# Nanobody swaps against a halobacterial cupin domain

The surface this nanobody covers on its target, a cupin domain-containing protein from Halobacteria, consists of a strand near the N-terminus, an adjoining patch of hydrophobic and histidine side chains, and the surrounding loops. All structures and binding effects described here are computed predictions, not measurements.

Target sequence: MNTDQDDTQMFDQGIIHVDSGESVTRHVHRYSGETFYGLEGEGEIVVDGEAVPCHADEHLVFIPPGVPHYPRNPDDADGTFRAMFVHSPAIINGDTYTVDEDGNLIDGEK

Starting nanobody (VHH): QVQLQESGGGLVQAGGSLRLSCAASERTSGRYMMGWFRQGPGKEREFAAAISSNGGSTYYADSVKGRFTISRDNDKNTVYLQMNSLKPDDTAVYYCAASTYDYVNGSGPPYGFNYWGQGTQVTVSS

This is the structural model for those sequences.
């Protein structure tokens, strides 16, 4: 349907897939918390500058709204990092913004 | 590394059709949500369409809904954008992109598009 008009979902979910040495851009969710559960590999979620393990079948990680974070797969990792993610509530337009290491906006709402 | 290469751009008359292809490196087959973005002259890059890794979910911007169809063939590591009923306003550089976030469901445009192609020009003449 129209992506801008489907804001009522209680959560969204899926799988992240991060190759060795890669990371997702550091970002913040204004409205949603995010949960990760490790499915494959020995990746991590960097939460407010602290690397939190998210290893396969071992770790569940929660990030409250307003907290900068990003998934990463260390460059010495052998293989891919996969994890289940859930945003609660589902991400809506205007929720997510990119920040630098000091927490300052760098890209706005994309 | 994820590597993406668009093709299929060109000049087409208004009302016509064009099919874009995005060849992805072998390691992206079935792993990533794929999308198309576009940037028209003097405009910011904007979301056009996205498709989940298994093809089960698709997302479209309002400006293209009903005219564009995204699809994928994971055996060929290729994503397609079928563009019908083209208008001069569809003139843009079209970028293929891959997101590390592979959504099953969602309320807004998918996020996490960290990998980008070089773009292919589409020009729609009157």
């Amino acid at each position: 349907m129209n992506t801008d008009q489907d804001d009522t979902q209680m959560f969204d979910q899926g799988i992240i897939h991060v190759d060795s040495g890669e990371s997702v851009t550091r970002h913040v969710h204004r409205y949603s918390g995010e949960t990760f559960y490790g499915l494959e590999g020995e990746g991590e979620i960097v939460v407010d500058g602290e690397a939190v393990p998210c290893h396969a079948d071992e770790h569940l990680v929660f990030i409250p709204p307003g907290v900068p974070h990003y998934p990463r797969n260390p460059d010495d990792a052998d293989g891919t990092f996969r994890a289940m993610f859930v945003h609660s509530p589902a991400i809506i337009n205007g929720d997510t913004y990119t920040v630098d290491e000091d927490g300052n906006l760098i890209d706005g709402e994309k | 590394q994820v590597q993406l290469q668009e093709s299929g751009g060109g000049l087409v008359q208004a009302g016509g059709s064009l099919r874009l292809s995005c060849a992805a490196s072998e390691r992206t087959s079935g792993r990533y949500m794929m999308g198309w973005f576009r940037q028209g002259p003097g405009k910011e890059r904007e979301f056009a369409a996205a498709i989940s890794s298994n093809g089960g979910s698709t997302y479209y911007a309002d400006s293209v809904k009903g005219r564009f169809t995204i699809s994928r063939d994971n055996d060929k590591n290729t994503v397609y954008l079928q563009m019908n009923s083209l208008k001069p306003d569809d003139t843009a550089v079209y970028y293929c992109a891959a997101s590390t976030y592979d959504y099953v469901n969602g309320s807004g445009p998918p996020y996490g598009f960290n990998y980008w192609g070089q773009g292919t020009q589409v020009t729609v003449s009157s």

Numbering runs sequentially along each chain, rather than by an antibody scheme. At the start, the binder's CDR3 pairs its backbone with target Gln13, Ile15 and His17 and lays Tyr101 and Tyr103 against target Phe85 and His87. CDR1 meets target His17 and Asp19. Every swap is in the binder, and each mutant is compared with the parent, meaning the best design so far.

## 1. Gly106Asp/Tyr111Pro

Gly106Asp/Tyr111Pro, both in CDR3, is predicted to weaken binding greatly. In the parent, the Gly106 backbone hydrogen-bonds to target Gln9 and Tyr111 rests on target Thr96. The mutant cannot be placed reliably. Both swaps restrict the backbone and proline also removes a ring contact, so either could disrupt the loop.

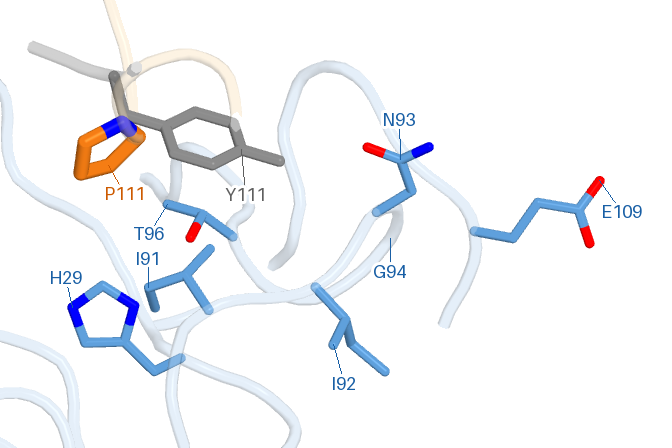
Tyr111Pro near target His29, Ile91 and Thr96, with the old side chain gray, the new one orange and target residues blue. Only one of the repeated predictions is pictured each time, with dashes for its possible hydrogen bonds; the discussion ignores those that don't recur across predictions.

## 2. Val104Gly/Pro109Trp

Val104Gly/Pro109Trp is computed to be favorable. Gly104 gives up valine's packing on target Gln13 but keeps the backbone bond. Where Pro109 had no lasting contact, Trp109 lies against target Ile91, Ile92 and Asn93, hydrogen-bonding to Asn93 and the Ile91 backbone. The pose shifts: binder Tyr111 gains hydrogen bonds to target His29 and His87, while binder Tyr101 loses its bond to target Glu34. Covering the isoleucine-bearing loop plausibly helps, though the swaps are not separated. This mutant becomes the parent.

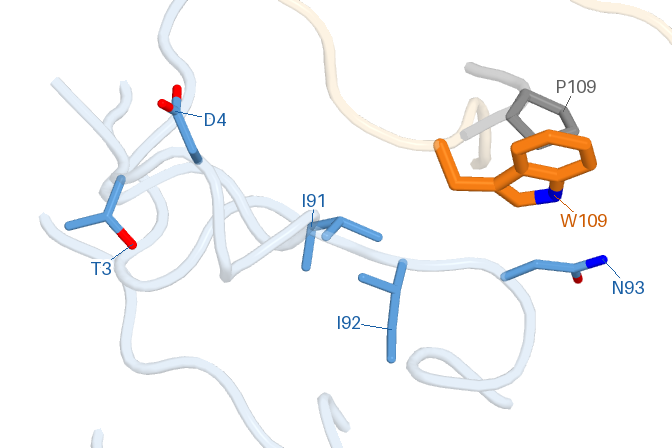
Pro109Trp beside target Ile91, Ile92 and Asn93.

## 3. Arg31Tyr/Tyr101Phe

With Arg31Tyr/Tyr101Phe, the change is computed to be strongly unfavorable, and no dependable pose emerges. In the parent, CDR1's Arg31 leans on target His17 and forms a salt bridge with target Asp19, which tyrosine cannot replace. Tyr101 sits among target Ile16, Val24, Phe36 and Phe85. Phenylalanine removes only its hydroxyl, which has no steady bond in this parent, so the contacts leave that swap's role unclear.

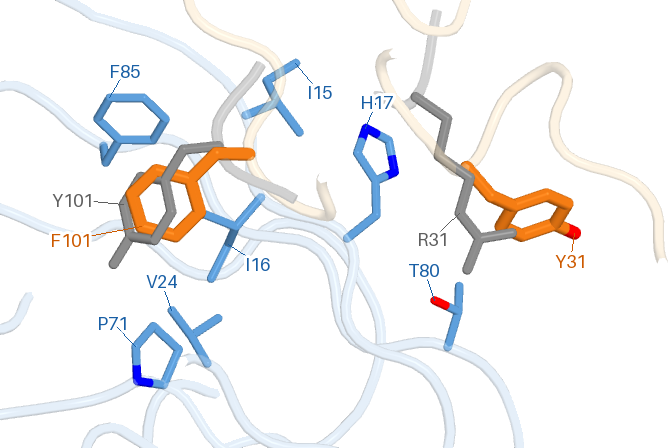
Tyr101Phe and Arg31Tyr with target Ile16, His17, Val24 and Phe85.

## 4. Tyr103Phe/Ser107Asn

Tyr103Phe/Ser107Asn is predicted to strengthen binding. Phe103 keeps tyrosine's contacts with target Asp12, Phe85 and His87, suggesting that the hydroxyl is dispensable. Ser107 only grazed the target, whereas the longer Asn107 lies against target Gln9 and Asp12 and hydrogen-bonds to Gln9 and the Phe11 backbone. An amide seems well suited to this polar edge. Binder Tyr101 also regains its bond to target Glu34, although binder Trp109 loses the one to target Asn93. Both swaps are carried forward.

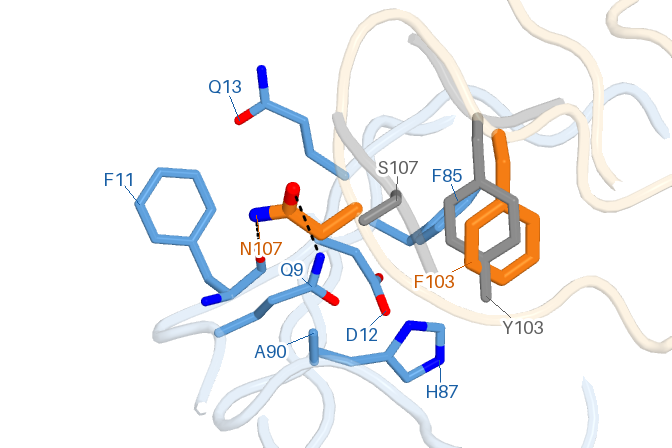
Tyr103Phe and Ser107Asn among target Gln9, Phe11, Asp12, Phe85 and His87.

## 5. Tyr101Ile/Tyr115Leu

A large weakening of binding is predicted for Tyr101Ile/Tyr115Leu, whose placement is uncertain. The parent's Tyr101 fills a pocket lined by target Ile16, Val24, His27, Glu34, Phe36, Pro71, Phe85 and His87, and Tyr115, at the end of CDR3, hydrogen-bonds to target Glu22. Isoleucine is probably too short to fill the pocket and cannot bond to Glu34. Leucine may add to the loss.

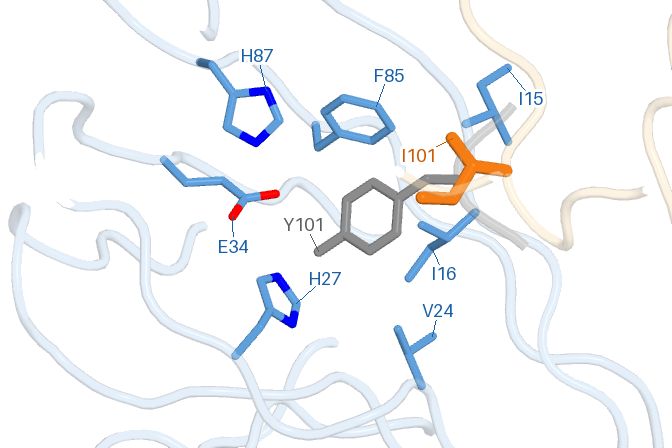
Tyr101Ile with target Ile16, Val24, His27, Glu34 and Phe85.

## 6. Tyr32Phe/Tyr111His

Tyr32Phe/Tyr111His is computed to be unfavorable. In CDR1, position 32 loses a faint contact with target Asp19. His111 still touches target His29 and Thr96, but lacks tyrosine's packing on target His27, His87 and Ile91 and its hydrogen bonds to His29 and His87. The shorter reach at 111 is the likelier cause. A new salt bridge between binder Lys65 and target Asp4 does not compensate.

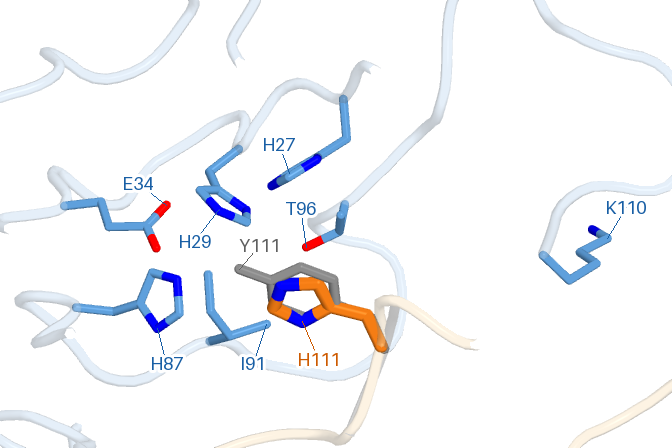
Tyr111His near target His27, His29, His87 and Thr96.

## 7. Gly104Tyr/Gly108Tyr

Gly104Tyr/Gly108Tyr is predicted to weaken binding. Tyr104 retains the backbone bond to target Gln13 and adds contact with target Gly14 and Ile15. Position 108 trades glycine's backbone bond to target Gln9 for contact with the target's N-terminus and Ile91–Asn93 loop. However, the pose moves, and binder Tyr101 loses its packing on target His27 and Glu34. The added bulk may gain peripheral contact at the pocket's expense.

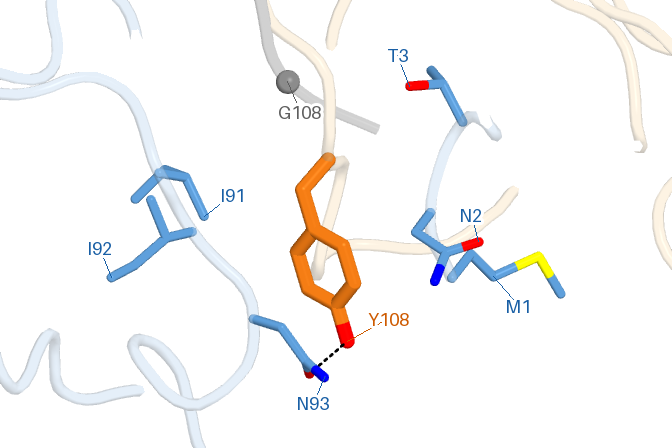
Gly108Tyr near target Met1 and Ile91–Asn93, with the old binder laid onto the new pose.

## 8. Tyr101Ala/Gly112Glu

The pair Tyr101Ala/Gly112Glu is computed to be highly unfavorable, leaving no credible pose. Alanine would vacate most of the pocket and forfeit the bond to target Glu34, which could be explanation enough. Gly112 has no stable contact in the parent, but glutamate there might strain CDR3.

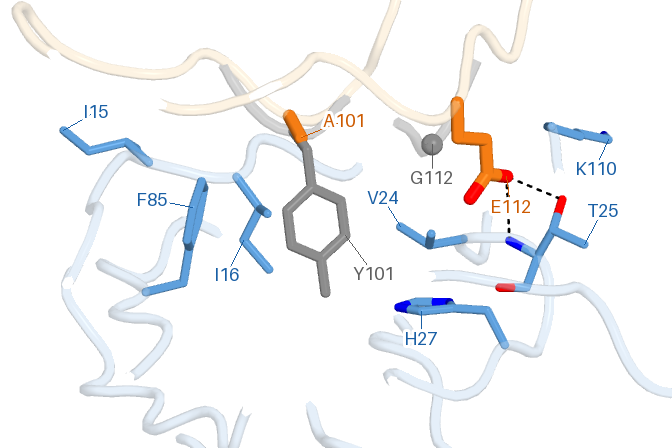
Tyr101Ala and Gly112Glu with target Ile16, Val24, His27, Phe85 and Lys110.

## 9. Gly30Ser/Trp109Leu

Binding is predicted to weaken with Gly30Ser/Trp109Leu. In CDR1, Ser30 loses glycine's marginal contact with target His17. Leu109 makes a backbone hydrogen bond to target Asn93, but lacks tryptophan's packing along target Ile91–Asn93 and its backbone pairing with Ile91. Hydrophobicity alone seems insufficient here, perhaps because spanning this loop takes a broad ring.

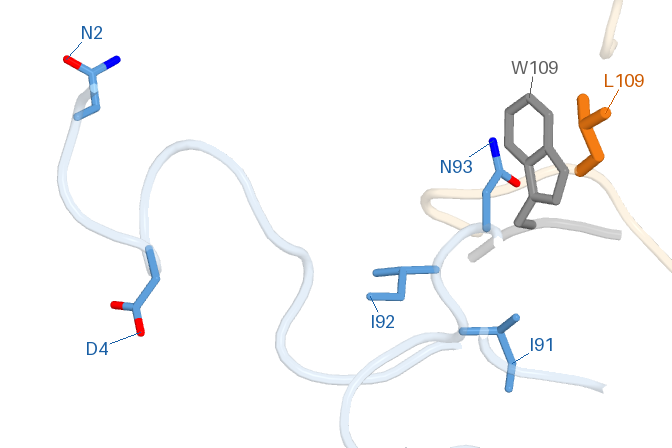
Trp109Leu beside target Ile91, Ile92 and Asn93.

## 10. Phe103Trp/Trp109Leu

Phe103Trp/Trp109Leu is computed to be unfavorable. Trp103 keeps phenylalanine's partners and adds a hydrogen bond to target Asp12, while Leu109 merely brushes target Asn93. The pose shifts, and the salt bridge between binder Arg31 and target Asp19 disappears. Leu109 is common to this mutant and the previous one, which points to the lost tryptophan and leaves the effect of Trp103 open.

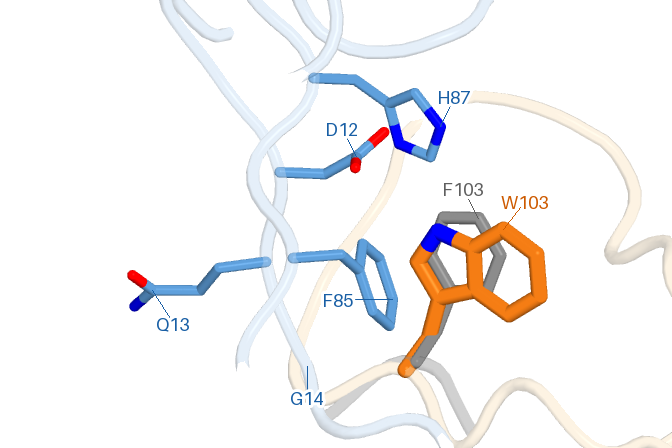
Phe103Trp with target Asp12, Phe85 and His87.

## 11. Gly104Gln/Gly108Trp

Gly104Gln/Gly108Trp is predicted to weaken binding sharply. Gln104 preserves the backbone bond to target Gln13 and touches target Gly14. Trp108 reaches target Met1 and Ile91–Asn93 but drops the backbone bond to target Gln9. As the binder moves, its Arg31 loses the salt bridge to target Asp19 and its Tyr101 leaves target His27. As in mutant 7, enlarging both glycines appears to unseat existing contacts.

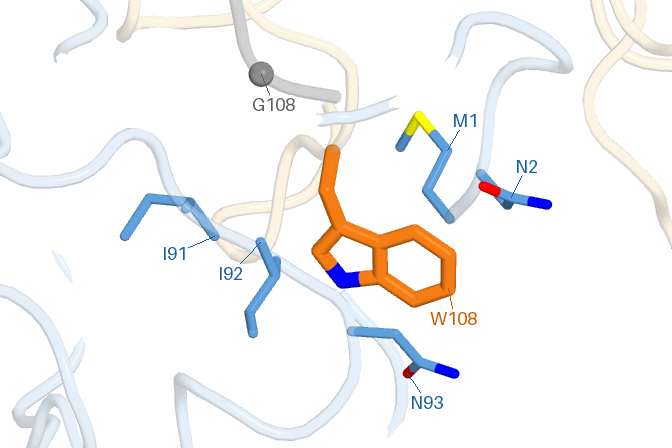
Gly108Trp near target Met1 and Ile91–Asn93, with the old binder laid onto the new pose.

## 12. Thr100Ser/Tyr115Phe

The combination Thr100Ser/Tyr115Phe is computed to be favorable. Thr100 had only glancing contacts, whereas Ser100 bonds to the backbone of target His17 through both its own backbone and its hydroxyl. Losing the methyl group may let the strands settle closer. Phe115 rests against target Glu22 instead of hydrogen-bonding to it, and binder Tyr32 gains contact with target His17. Neither swap can be credited alone, and both enter the parent.

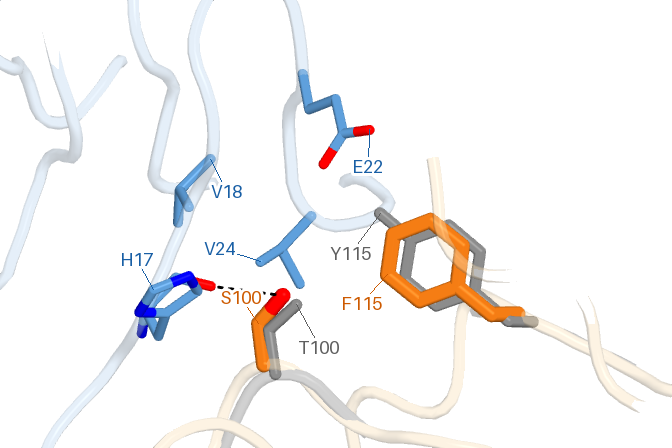
Thr100Ser and Tyr115Phe with target His17, Val18, Glu22 and Val24.

## 13. Asn105Ser/Tyr111Gly

For Asn105Ser/Tyr111Gly, the effect is computed to be strongly unfavorable. Ser105 replaces asparagine's packing on target Gln13 with a backbone bond. Gly111 loses all of tyrosine's contacts with target His27, His29, His87 and Thr96, hydrogen bonds included. Uncovering this histidine cluster probably dominates, consistent with the milder loss in the His111 mutant.

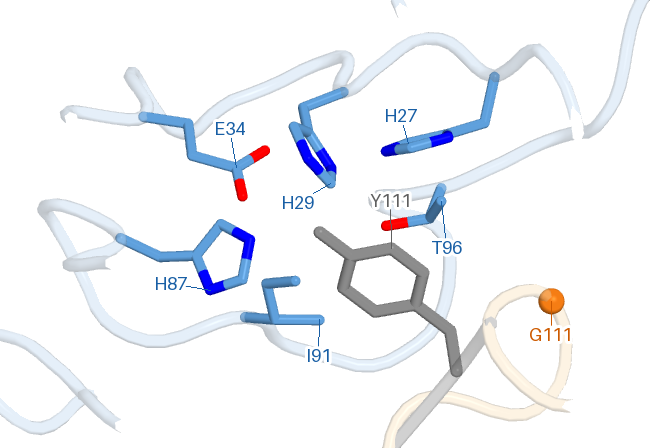
Tyr111Gly near target His27, His29, His87 and Thr96.

## 14. Tyr101Asp/Phe115Tyr

Tyr101Asp/Phe115Tyr is predicted to weaken binding severely, and no reliable pose is found. Aspartate would put a short, negative side chain into a largely hydrophobic pocket that already holds target Glu34. Tyr115 only restores a hydroxyl beside target Glu22, as earlier parents had, so position 101 is the likelier cause.

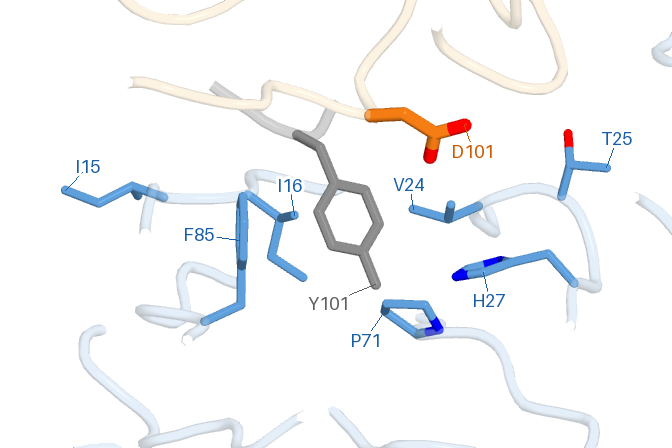
Tyr101Asp with target Ile16, Val24, His27, Pro71 and Phe85.

## 15. Gly106Ser/Asn107Pro

Gly106Ser/Asn107Pro is computed to be about neutral. Gly106 scarcely touched target Met1, while Ser106 contacts target Asp12 and Gln13 and bonds to the Gln13 backbone. Pro107 keeps asparagine's packing on target Gln9 and Asp12 but loses the bond to the target Phe11 backbone. The gain and loss may cancel, and the parent is retained.

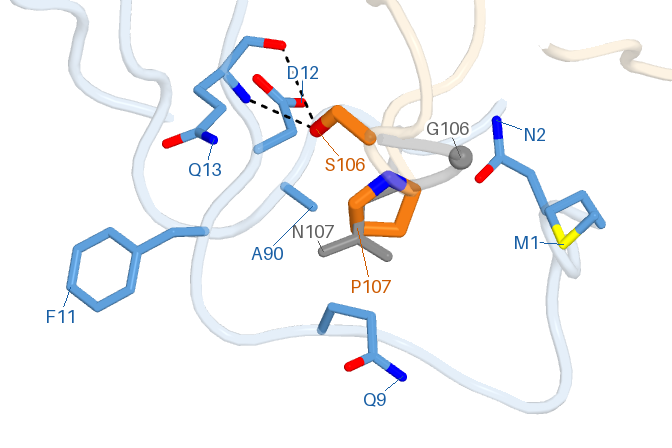
Asn107Pro and Gly106Ser near target Gln9, Phe11, Asp12 and Gln13.

## 16. Tyr101Lys/Phe103Asp

Tyr101Lys/Phe103Asp is predicted to weaken binding. Lys101 forms a salt bridge with target Glu34 and touches target Phe85, but gives up the rest of the pocket. Asp103 leaves target Asp12, Phe85 and His87 and only skims target Gln13 and Gly14. Lysine's length and complementary charge may explain why a pose survives, yet the salt bridge apparently cannot make up for the missing rings.

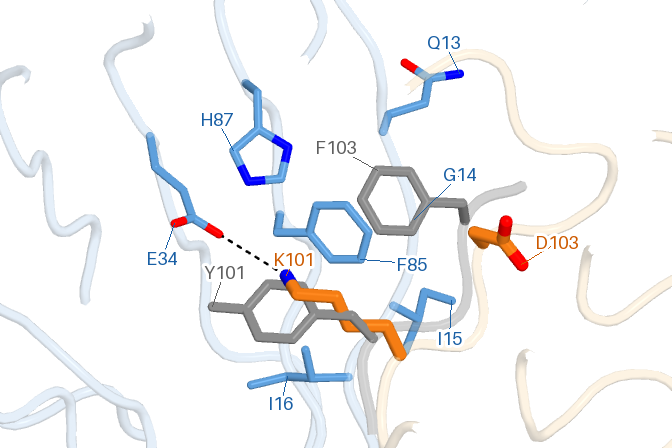
Tyr101Lys and Phe103Asp with target Gln13, Glu34, Phe85 and His87.

## 17. Gly106Phe/Phe115Tyr

The effect of Gly106Phe/Phe115Tyr is computed to be unfavorable. Phe106 finds no surface to cover, exchanging a faint contact with target Met1 for one with target Gln9. Tyr115 loosens the packing on target Glu22 without recovering the earlier hydrogen bond. Binder Arg31 also loses its bonds to target His17 and Asp19, a change the local contacts do not explain.

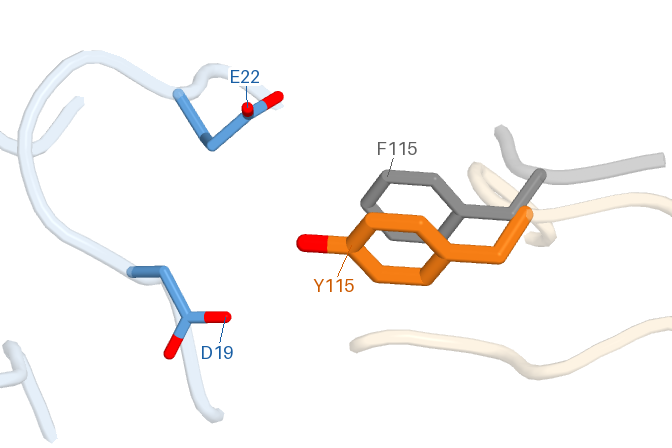
Phe115Tyr beside target Asp19 and Glu22.

## 18. Ser100Arg/Asp102Tyr

Ser100Arg/Asp102Tyr is predicted to weaken binding drastically, with no trustworthy placement of the binder. In the parent, Ser100 and Asp102 pair through their backbones with target His17 and Ile15, respectively. Bulky side chains may obstruct this close approach, and arginine also lacks serine's bonding hydroxyl.

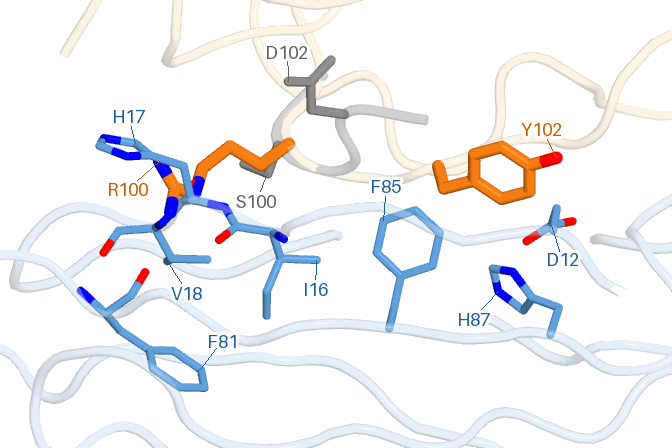
Ser100Arg and Asp102Tyr near target Ile16, His17 and Phe85, with the variant laid onto the earlier design's pose.

## The best design

Mutant 12 is the best overall, carrying Thr100Ser/Tyr103Phe/Val104Gly/Ser107Asn/Pro109Trp/Tyr115Phe, all in CDR3. It is predicted to bind much more strongly than the starting nanobody, and its interface is modelled with confidence.

Final sequence: QVQLQESGGGLVQAGGSLRLSCAASERTSGRYMMGWFRQGPGKEREFAAAISSNGGSTYYADSVKGRFTISRDNDKNTVYLQMNSLKPDDTAVYYCAASSYDFGNGNGWPYGFNFWGQGTQVTVSS

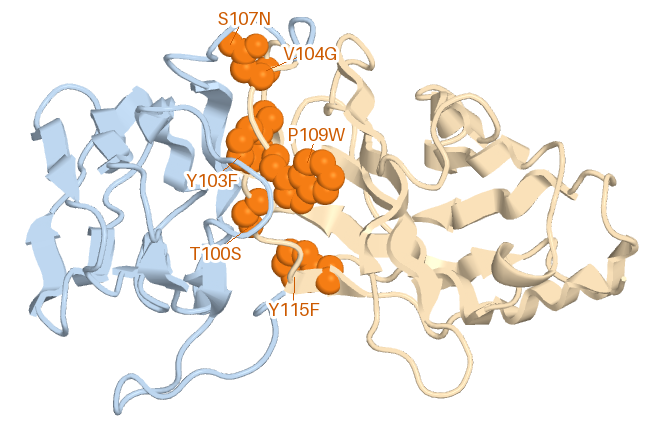
The final complex, with the target pale blue, the binder pale orange and side chains that differ from the start as orange spheres.

## What this target wants from a binder

Because swaps come in pairs, preferences at single positions are inferences. The predictions favor a CDR3 whose positions 100, 102 and 104 pair with the backbone of target His17, Ile15 and Gln13, with a small serine at 100 and glycine at 104.

They also favor aromatic side chains at the center of the interface. Binder Tyr101 fills the pocket and bonds to target Glu34, and every mutant that replaces it fares worse. Binder Phe103 covers target Phe85 and His87, Trp109 spans target Ile91–Asn93, and Tyr111 bonds to target His29 and His87.

At the rim, the favored binder residues are Arg31 opposite target Asp19, Asn107 beside target Gln9 and Phe11, and Phe115 against target Glu22. Serine at 106 with proline at 107 is tolerated.

The predictions argue against shrinking the rings at 101, 109 or 111, putting charges at 101 and 103, or adding bulk at 100 and 102 or at 104 and 108. New peripheral contacts do not appear to pay when they shift the binder and loosen Tyr101 in its pocket.